Minibinder design against the Oxalobacteraceae Gp37 protein

Target sequence: MTRSSVRTVAILDDVVTKLIAEIPDMPAELFPENPAAYRLNHPKGALLLSFPGSQFDALVRSGQNVPAKAGCSRPQARTIGLTITVVLRQLNGRDGAVDALDDVRDALRGFRPSGCRSDLEFVAERFLGEMEGNWQYAVDLVTTVWDGAAAQT

Starting binder sequence: DSMLMMQYLGMLASNEFMLERQLRNPNLSGESRAEARRLLRIVEADMSPIINEGRYDAEAVEEVHREMKAFFAAQ

The two are predicted to dock like this:
């Protein structure tokens, strides 16, 4: 069976790969499937990417103005939500957290994962808290794909 | 375990982000809107003890996460 759209995990992997390339001084990885097994082993921190969900545009409106490709169901615009949890082991200082958030923003500004029809868009940066000297922020992003179209590489 | 609490908080925060975004979707059906509001209340209720008291209910957090996956899969 032919796939009708780019796989979500491929998008997540592309974002993780970009973070690894651009921010070599902190590990980046997918948010753990089993949080109880996760351990922060790095002295500076970690970047953890999660996929909380997607929004889909109404197909009926799209179908009136954009003909479906032959042999495929009609594509639908899909907005993919992404969150990067930034965990910092660092000193109690604004400069450490501000620098890490700046690094994430600089790394991903203008980046378009393979198969996405838009660059990543930043939505919010949020402080989540501090627990035992580990500081936690969330960076919320979105991107879009055509869901139901043949994947492009 | 403080690391587990941090992970649950990160999970819940990501859920909160996407639920709030979904609720701003003008095309959301009344049924989906009601369910998104219900889930948002649960997510925020699970976050509050972590933030304010350093405690959590692992079963509650895991349950709302499963409900989140089902909700967005149905969208």
């Amino acid at each position: 069976m032919t796939r009708s759209s780019v796989r979500t995990v491929a998008i997540l992997d592309d974002v993780v790969t970009k973070l690894i390339a651009e921010i070599p001084d902190m590990p980046a990885e997918l948010f753990p499937e089993n949080p109880a097994a996760y351990r922060l082993n790095h002295p500076k921190g970690a970047l953890l990417l999660s996929f909380p969900g997607s929004q889909f545009d109404a197909l009926v409106r799209s179908g009136q103005n954009v003909p479906a490709k032959a042999g495929c169901s009609r594509p639908q615009a899909r907005t993919i939500g992404l969150t990067i949890t930034v965990v910092l082991r660092q000193l109690n200082g604004r400069d450490g957290a501000v620098d890490a958030l700046d690094d994430v923003r600089d790394a991903l500004r203008g980046f378009r994962p393979s198969g996405c029809r838009s660059d990543l868009e930043f939505v919010a940066e949020r402080f989540l808290g501090e627990m035992e000297g580990n500081w936690q922020y969330a960076v919320d992003l979105v991107t879009t794909v055509w869901d139901g179209a043949a994947a492009q590489t | 375990d403080s690391m587990l609490m941090m992970q649950y908080l990160g999970m819940l925060a990501s859920n909160e982000f996407m639920l709030e975004r979904q609720l701003r979707n003008p095309n959301l059906s009344g049924e989906s809107r009601a369910e998104a509001r219900r889930l948002l209340r649960i997510v925020e209720a699970d976050m509050s003890p972590i933030i304010n008291e350093g405690r959590y209910d692992a079963e509650a957090v895991e349950e709302v996460h499963r409900e989140m996956k089902a909700f967005f899969a149905a969208q």

All structures and outcomes here were computed predictions, and none was measured in an experiment.

The first mutant combined L9W and F72Y and was predicted to bind far worse than the starting design. The binder's Leu9, in helix 1, had rested against the target's Leu128, and its Phe72, in helix 3, against target Gly53 and Ser54. The mutant could not be placed reliably on the target. Either the bulky indole or the added hydroxyl may have been responsible.

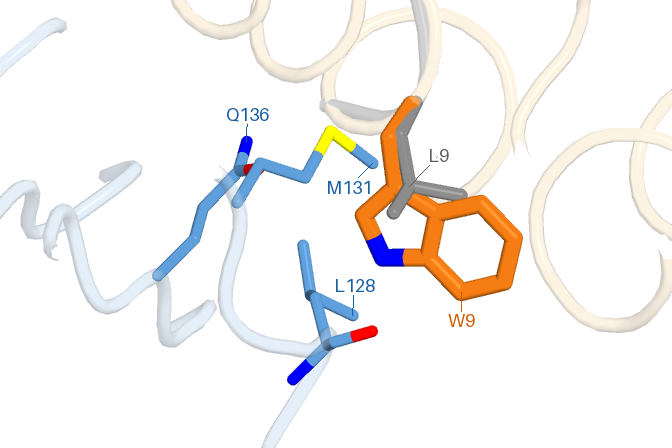
L9W overlaid on the earlier complex near target Leu128, Met131 and Gln136, with the old side chain gray, the new one orange and target residues blue. Only one of the repeated predictions is pictured each time, with dashes for its possible hydrogen bonds; the text follows the consensus of the predictions, so the two can differ.

With H65R, in helix 3, predicted affinity fell sharply. His65 had made no consistent contact with the target, and the mutant had no dependable binding position, so the contacts did not explain the loss.

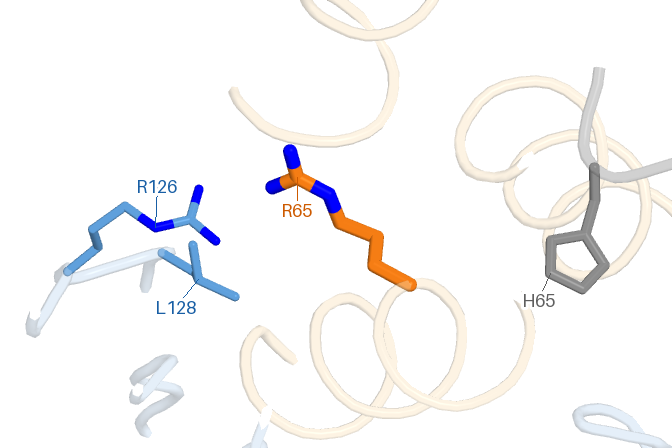
H65R overlaid on the earlier complex, with target Arg126 and Leu128.

Together, L9I and N25S were predicted to be very harmful. Ile9 still touched the target's Leu128, and Ser25, in a loop, hydrogen-bonded to target Gln55, which Asn25 had only grazed. Despite small gains elsewhere, the binder's Ser14 lost its hydrogen bond to Thr83, its Met18 left Gln55 and its Phe72 left Gly53. This suggested a shift in how the binder sat, though neither replacement could be singled out.

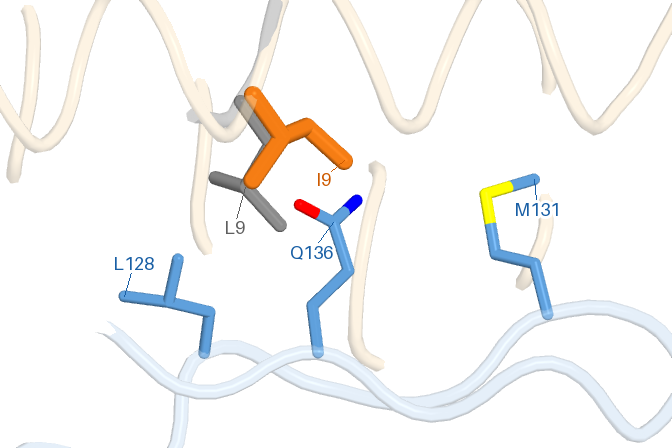
L9I with target Leu128, Met131 and Gln136.

The R21D mutant was predicted to bind much more weakly. Arg21, in helix 1, had hydrogen-bonded to the target's Gln55 and lain against both it and Val142. No reliable complex emerged with aspartate, whose short, negatively charged side chain may have been a poor neighbor for this partly nonpolar surface.

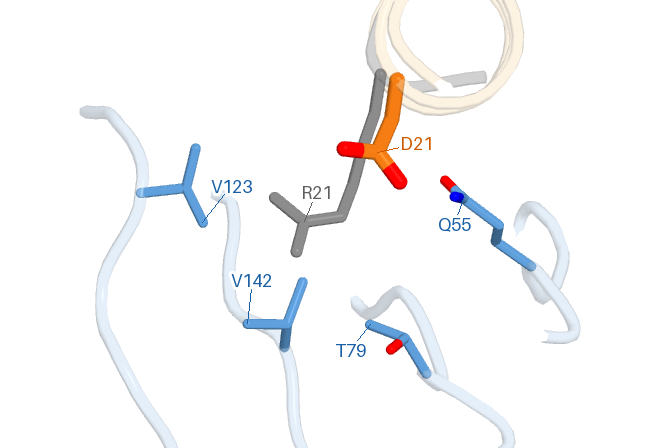
R21D with target Gln55, Thr79, Val123 and Val142.

Predicted affinity was also far lower with L4Q. The binder's Leu4, near the start of helix 1, had covered Pro35 and Ala36 on a target helix, and the mutant's placement was uncertain. These small nonpolar side chains probably offered little to a polar amide.

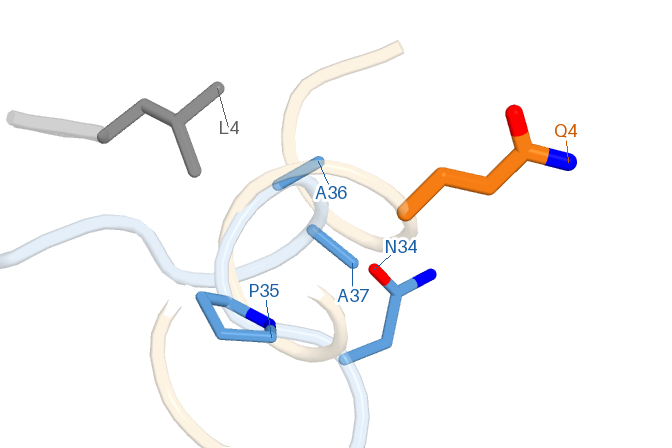
L4Q overlaid on the earlier complex, with target Asn34, Pro35, Ala36 and Ala37.

The pair L9Y and I50W was predicted to bind far worse. Leu9 had contacted the target's Leu128, while Ile50, in helix 2, had only brushed target Met131. No trustworthy arrangement was found for the mutant. Crowding by either large ring was plausible, but their effects could not be separated.

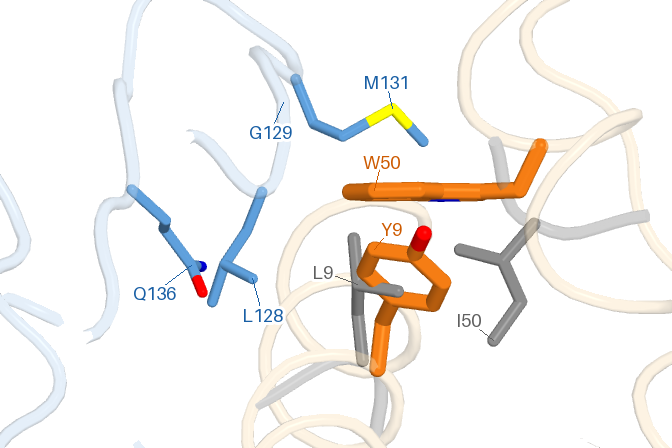
L9Y and I50W with target Leu128, Gly129, Met131 and Gln136.

L4V greatly decreased predicted affinity. Leucine's contacts with the target's Pro35 and Ala36 gave way to a complex that could not be modelled with confidence. Since glutamine had also fared badly, the position seemed to need both nonpolar character and reach. Valine is shorter than leucine and less favorable in a helix.

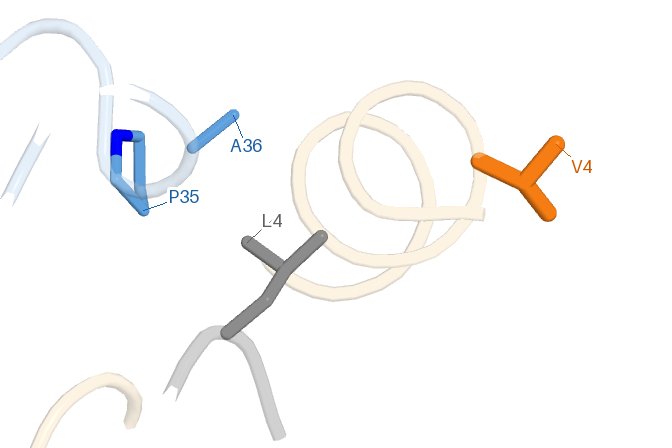
L4V overlaid on the earlier complex, with target Pro35 and Ala36.

The D46L mutant was predicted to bind better and became the current lead. Neither aspartate nor leucine at this helix 2 position touched the target consistently, so the contacts gave no explanation. Leucine favors helices more than aspartate does and may have steadied the binder's own fold.

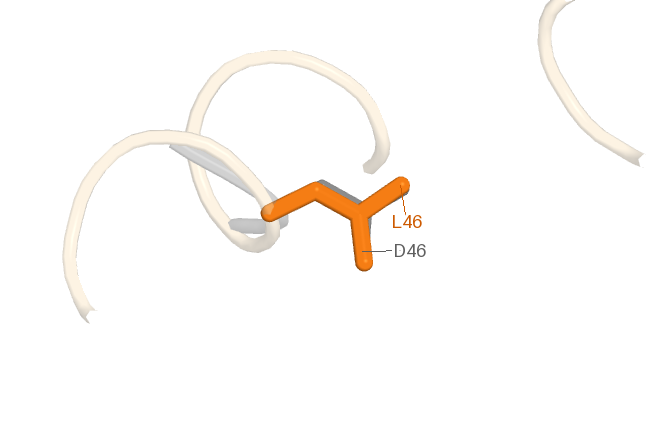
D46L, with no target residue close enough to be drawn.

Adding M6I and N25I to the current lead made predicted affinity much lower. Met6, in helix 1, had contacted the target's Met131, Asn134 and Gln136, with a backbone hydrogen bond to Gln136. Ile6 reached Val87 but lost Met131 and that bond, while Ile25, like the asparagine before it, only skimmed Gln55. The binder's Phe72 also left Gly53. Branching next to the backbone may have fitted position 6 poorly, although the pairing left this unproven.

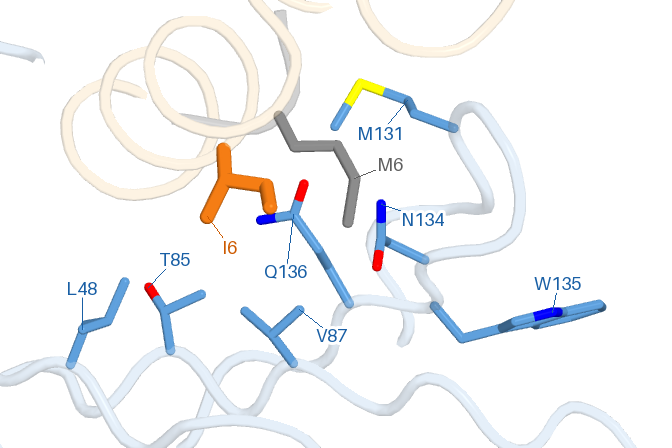
M6I with target Leu48, Thr85, Val87, Met131, Asn134, Trp135 and Gln136.

A mutant carrying L9F and Q22Y was predicted to bind far more weakly. In helix 1, Leu9 had met the target's Leu128 and Gln22 had hydrogen-bonded to target Gln55. The mutant had no well-defined place on the target. Every aromatic residue tried at position 9 had now accompanied a large loss, but always alongside a second replacement.

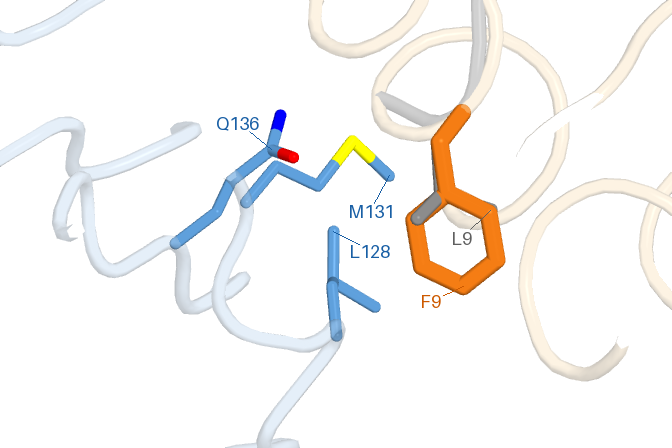
L9F overlaid on the earlier complex, with target Leu128, Met131 and Gln136.

Q7M increased predicted affinity and joined D46L in the current lead. Gln7, in helix 1, had lain among the target's Phe31, Pro35 and Tyr38. Met7 kept these neighbors and added Pro32 and Leu48. A flexible, nonpolar side chain probably suited this hydrophobic cluster better than an amide, which is costly to shield from water.

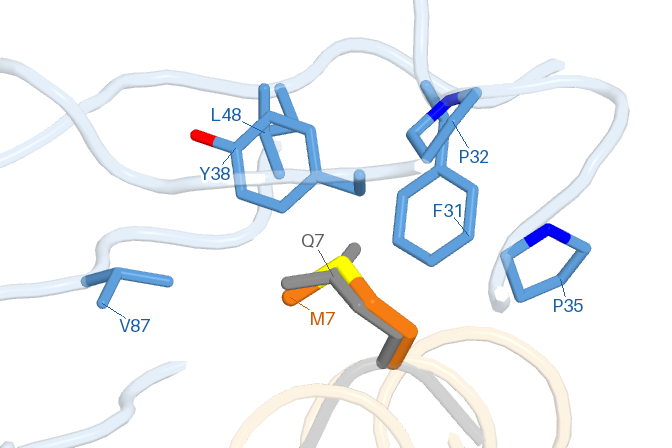
Q7M with target Phe31, Pro32, Pro35, Tyr38, Leu48 and Val87.

M5Q was predicted to be harmless, though no improvement, and was not kept. Glutamine lay against the target's Met131 just as methionine had, suggesting that this helix 1 contact did not depend on a fully nonpolar side chain.

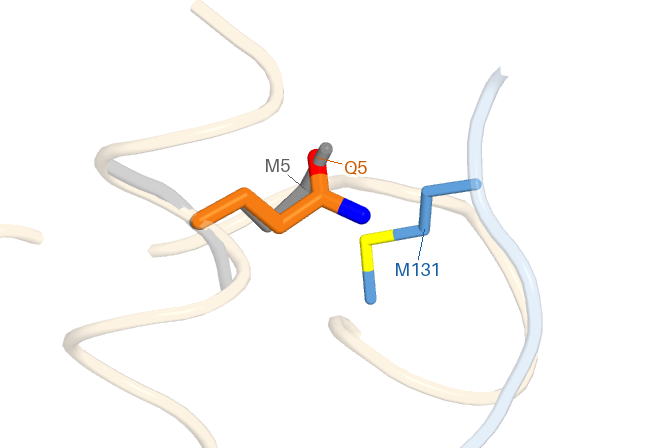
M5Q with target Met131.

The M18L mutant was predicted to bind far worse. Met18, in helix 1, had stretched across the target's Pro52, Gly53, Ser54, Gln55 and Gly81, whereas leucine retained only Pro52 and Gly53. The binder's Arg21 also stopped packing against Gln55, and its Phe72 against Gly53. Being nonpolar was apparently not enough without methionine's longer, unbranched shape.

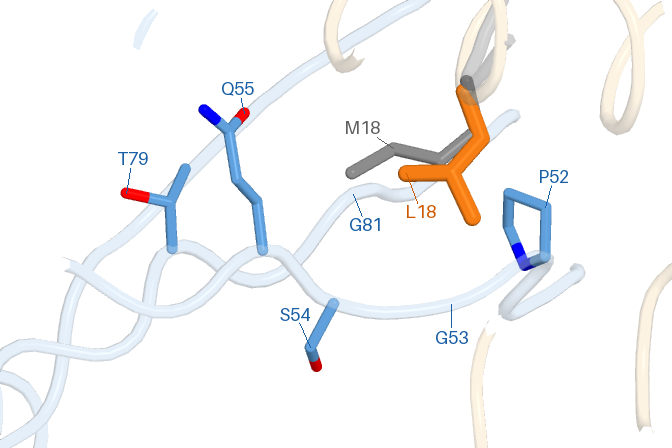
M18L with target Pro52, Gly53, Ser54, Gln55, Thr79 and Gly81.

K69R left predicted affinity about the same and was not carried forward. This helix 3 replacement preserved the positive charge, and neither side chain made lasting contact with the target.

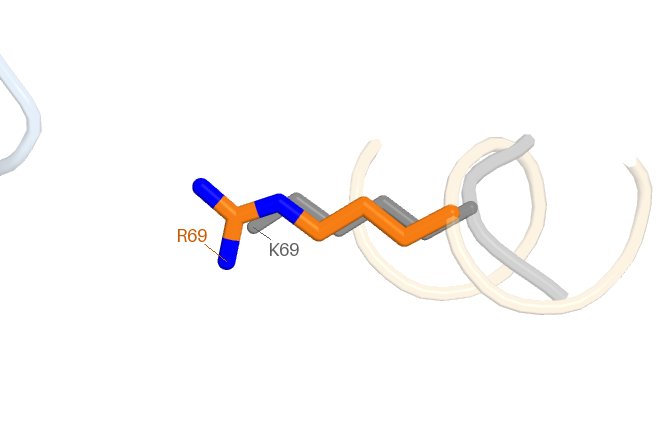
K69R, with no target residue close enough to be drawn.

H65R, now made in a design containing D46L and Q7M, was predicted to be neutral and was not kept. Where histidine had lacked a regular partner, arginine hydrogen-bonded to the backbone of the target's Glu33, and the binder's Ser14 gained hydrogen bonds to target Ser50 and Thr83. These bonds brought no clear benefit. The contrast with the earlier large loss suggested that the replacement's effect depended on the rest of the binder.

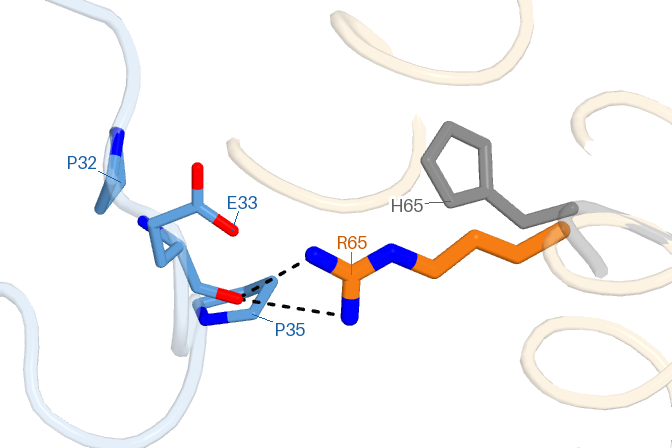
H65R with target Pro32, Glu33 and Pro35.

With M18R, predicted affinity dropped steeply. Arginine hydrogen-bonded to the backbone of the target's Pro52 and touched Pro52 and Gly53, but gave up methionine's contacts with Ser54, Gln55 and Gly81. The binder's Arg21 lost a hydrogen bond to Gln55, and its Phe72 lost Gly53. Arginine had the length, but its bulky, charged tip probably could not settle along this surface.

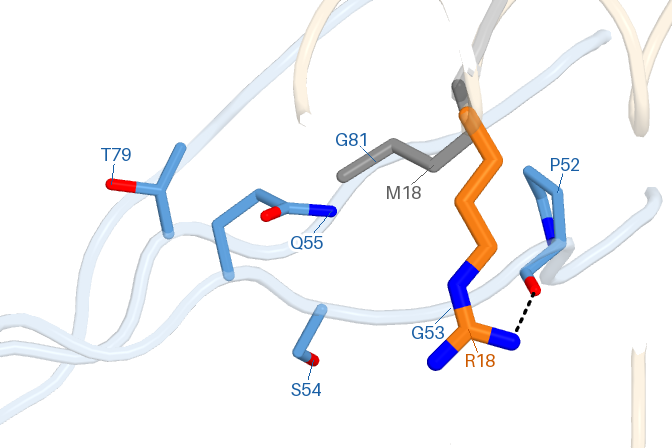
M18R with target Pro52, Gly53, Ser54, Gln55, Thr79 and Gly81.

The combination of R21L and M68H was predicted to bind more tightly, and both replacements entered the current lead. Leu21 kept the backbone hydrogen bond to the target's Gln55 but shed arginine's other contacts with Gln55 and Val142. In helix 3, His68 hydrogen-bonded to the backbone of target Pro52, where Met68 had made no stable contact. The binder's Phe17 gained Leu141 and its Asn25 settled against Gln55, while its Met11 left Pro35 and its Met18 left Gly81. Neither replacement could be credited alone, but arginine was evidently dispensable here, so the earlier loss with aspartate may have reflected its negative charge or short side chain.

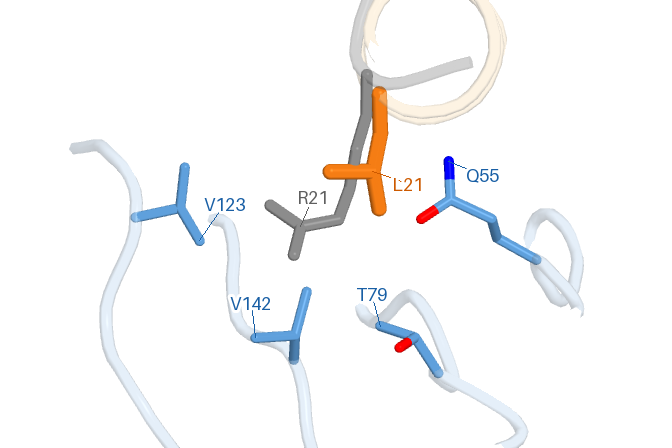
R21L with target Gln55, Thr79, Val123 and Val142.

M6L made little difference to predicted affinity and was not adopted. Leucine preserved methionine's contacts with the target's Met131, Asn134 and Gln136, including the backbone hydrogen bond, and the binder's Ile50 came against Met131. Leucine branches farther from the backbone than isoleucine, which may explain why it kept the contacts that Ile6 had lost.

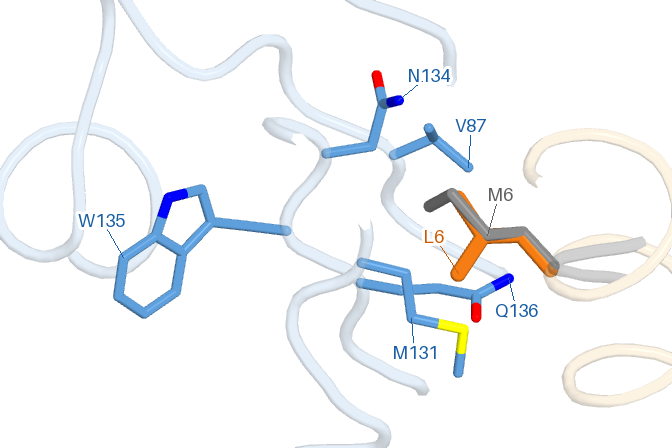
M6L with target Val87, Met131, Asn134, Trp135 and Gln136.

The M18S mutant was predicted to bind more weakly and was not kept. Of methionine's contacts along the target's Pro52 to Gln55, serine retained only Pro52. The binder's Phe17 gained Leu82 and Val142, and its Leu21 also reached Val142, but the hydrogen bonds from Leu21 to Gln55 and from His68 to Pro52 disappeared. Serine was presumably too small to cover the site.

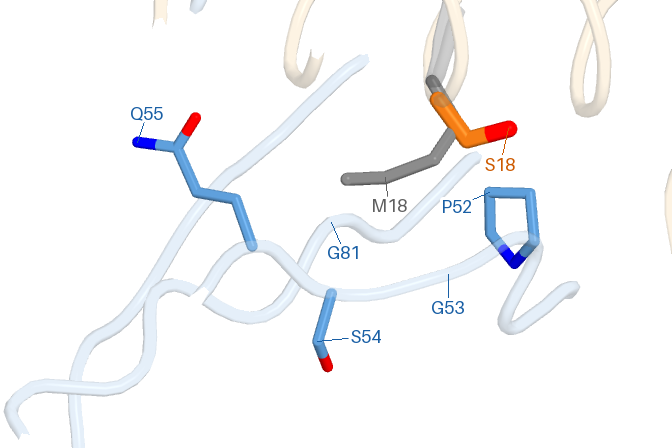
M18S with target Pro52, Gly53, Ser54, Gln55 and Gly81.

The best design overall carried Q7M, R21L, D46L and M68H and was predicted to bind far better than the starting design, with a confidently modelled interface.

Final binder sequence: DSMLMMMYLGMLASNEFMLELQLRNPNLSGESRAEARRLLRIVEALMSPIINEGRYDAEAVEEVHREHKAFFAAQ

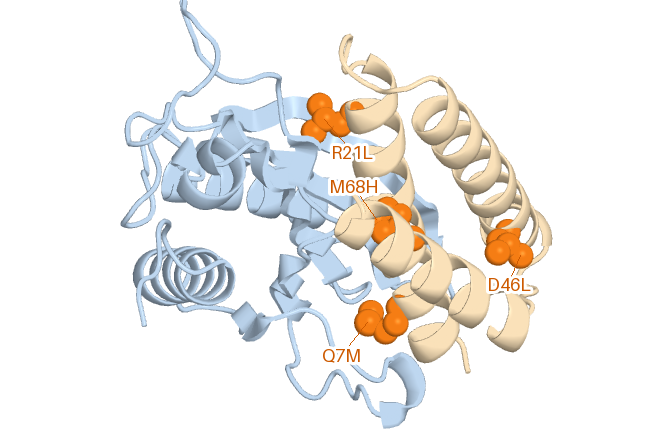
The final complex, with the target pale blue, the binder pale orange and the side chains that differ from the start as orange spheres.

The predictions favored an interface carried mainly by the binder's helix 1. They preferred Leu4 over the target's Pro35 and Ala36, Met7 in the cluster around target Phe31, Tyr38 and Leu48, and Met18 along target Pro52 to Gln55. Binder position 6 accepted methionine or leucine, and position 5 tolerated glutamine. Leu21 and His68 were favored as a pair, and Leu46 helped without a direct contact. The binder's Phe17, against target Val123 and Leu141, and its Glu16, in a salt bridge with target Arg126, were present at both start and finish but were never tested.

The predictions argued against glutamine or valine at binder position 4, aspartate at 21, and leucine, arginine or serine at 18. They also cautioned against isoleucine at 6 and any departure from Leu9, although that evidence came only from double mutants. Broad, well-fitted nonpolar contact was generally favored, and a new hydrogen bond did not by itself mean higher predicted affinity.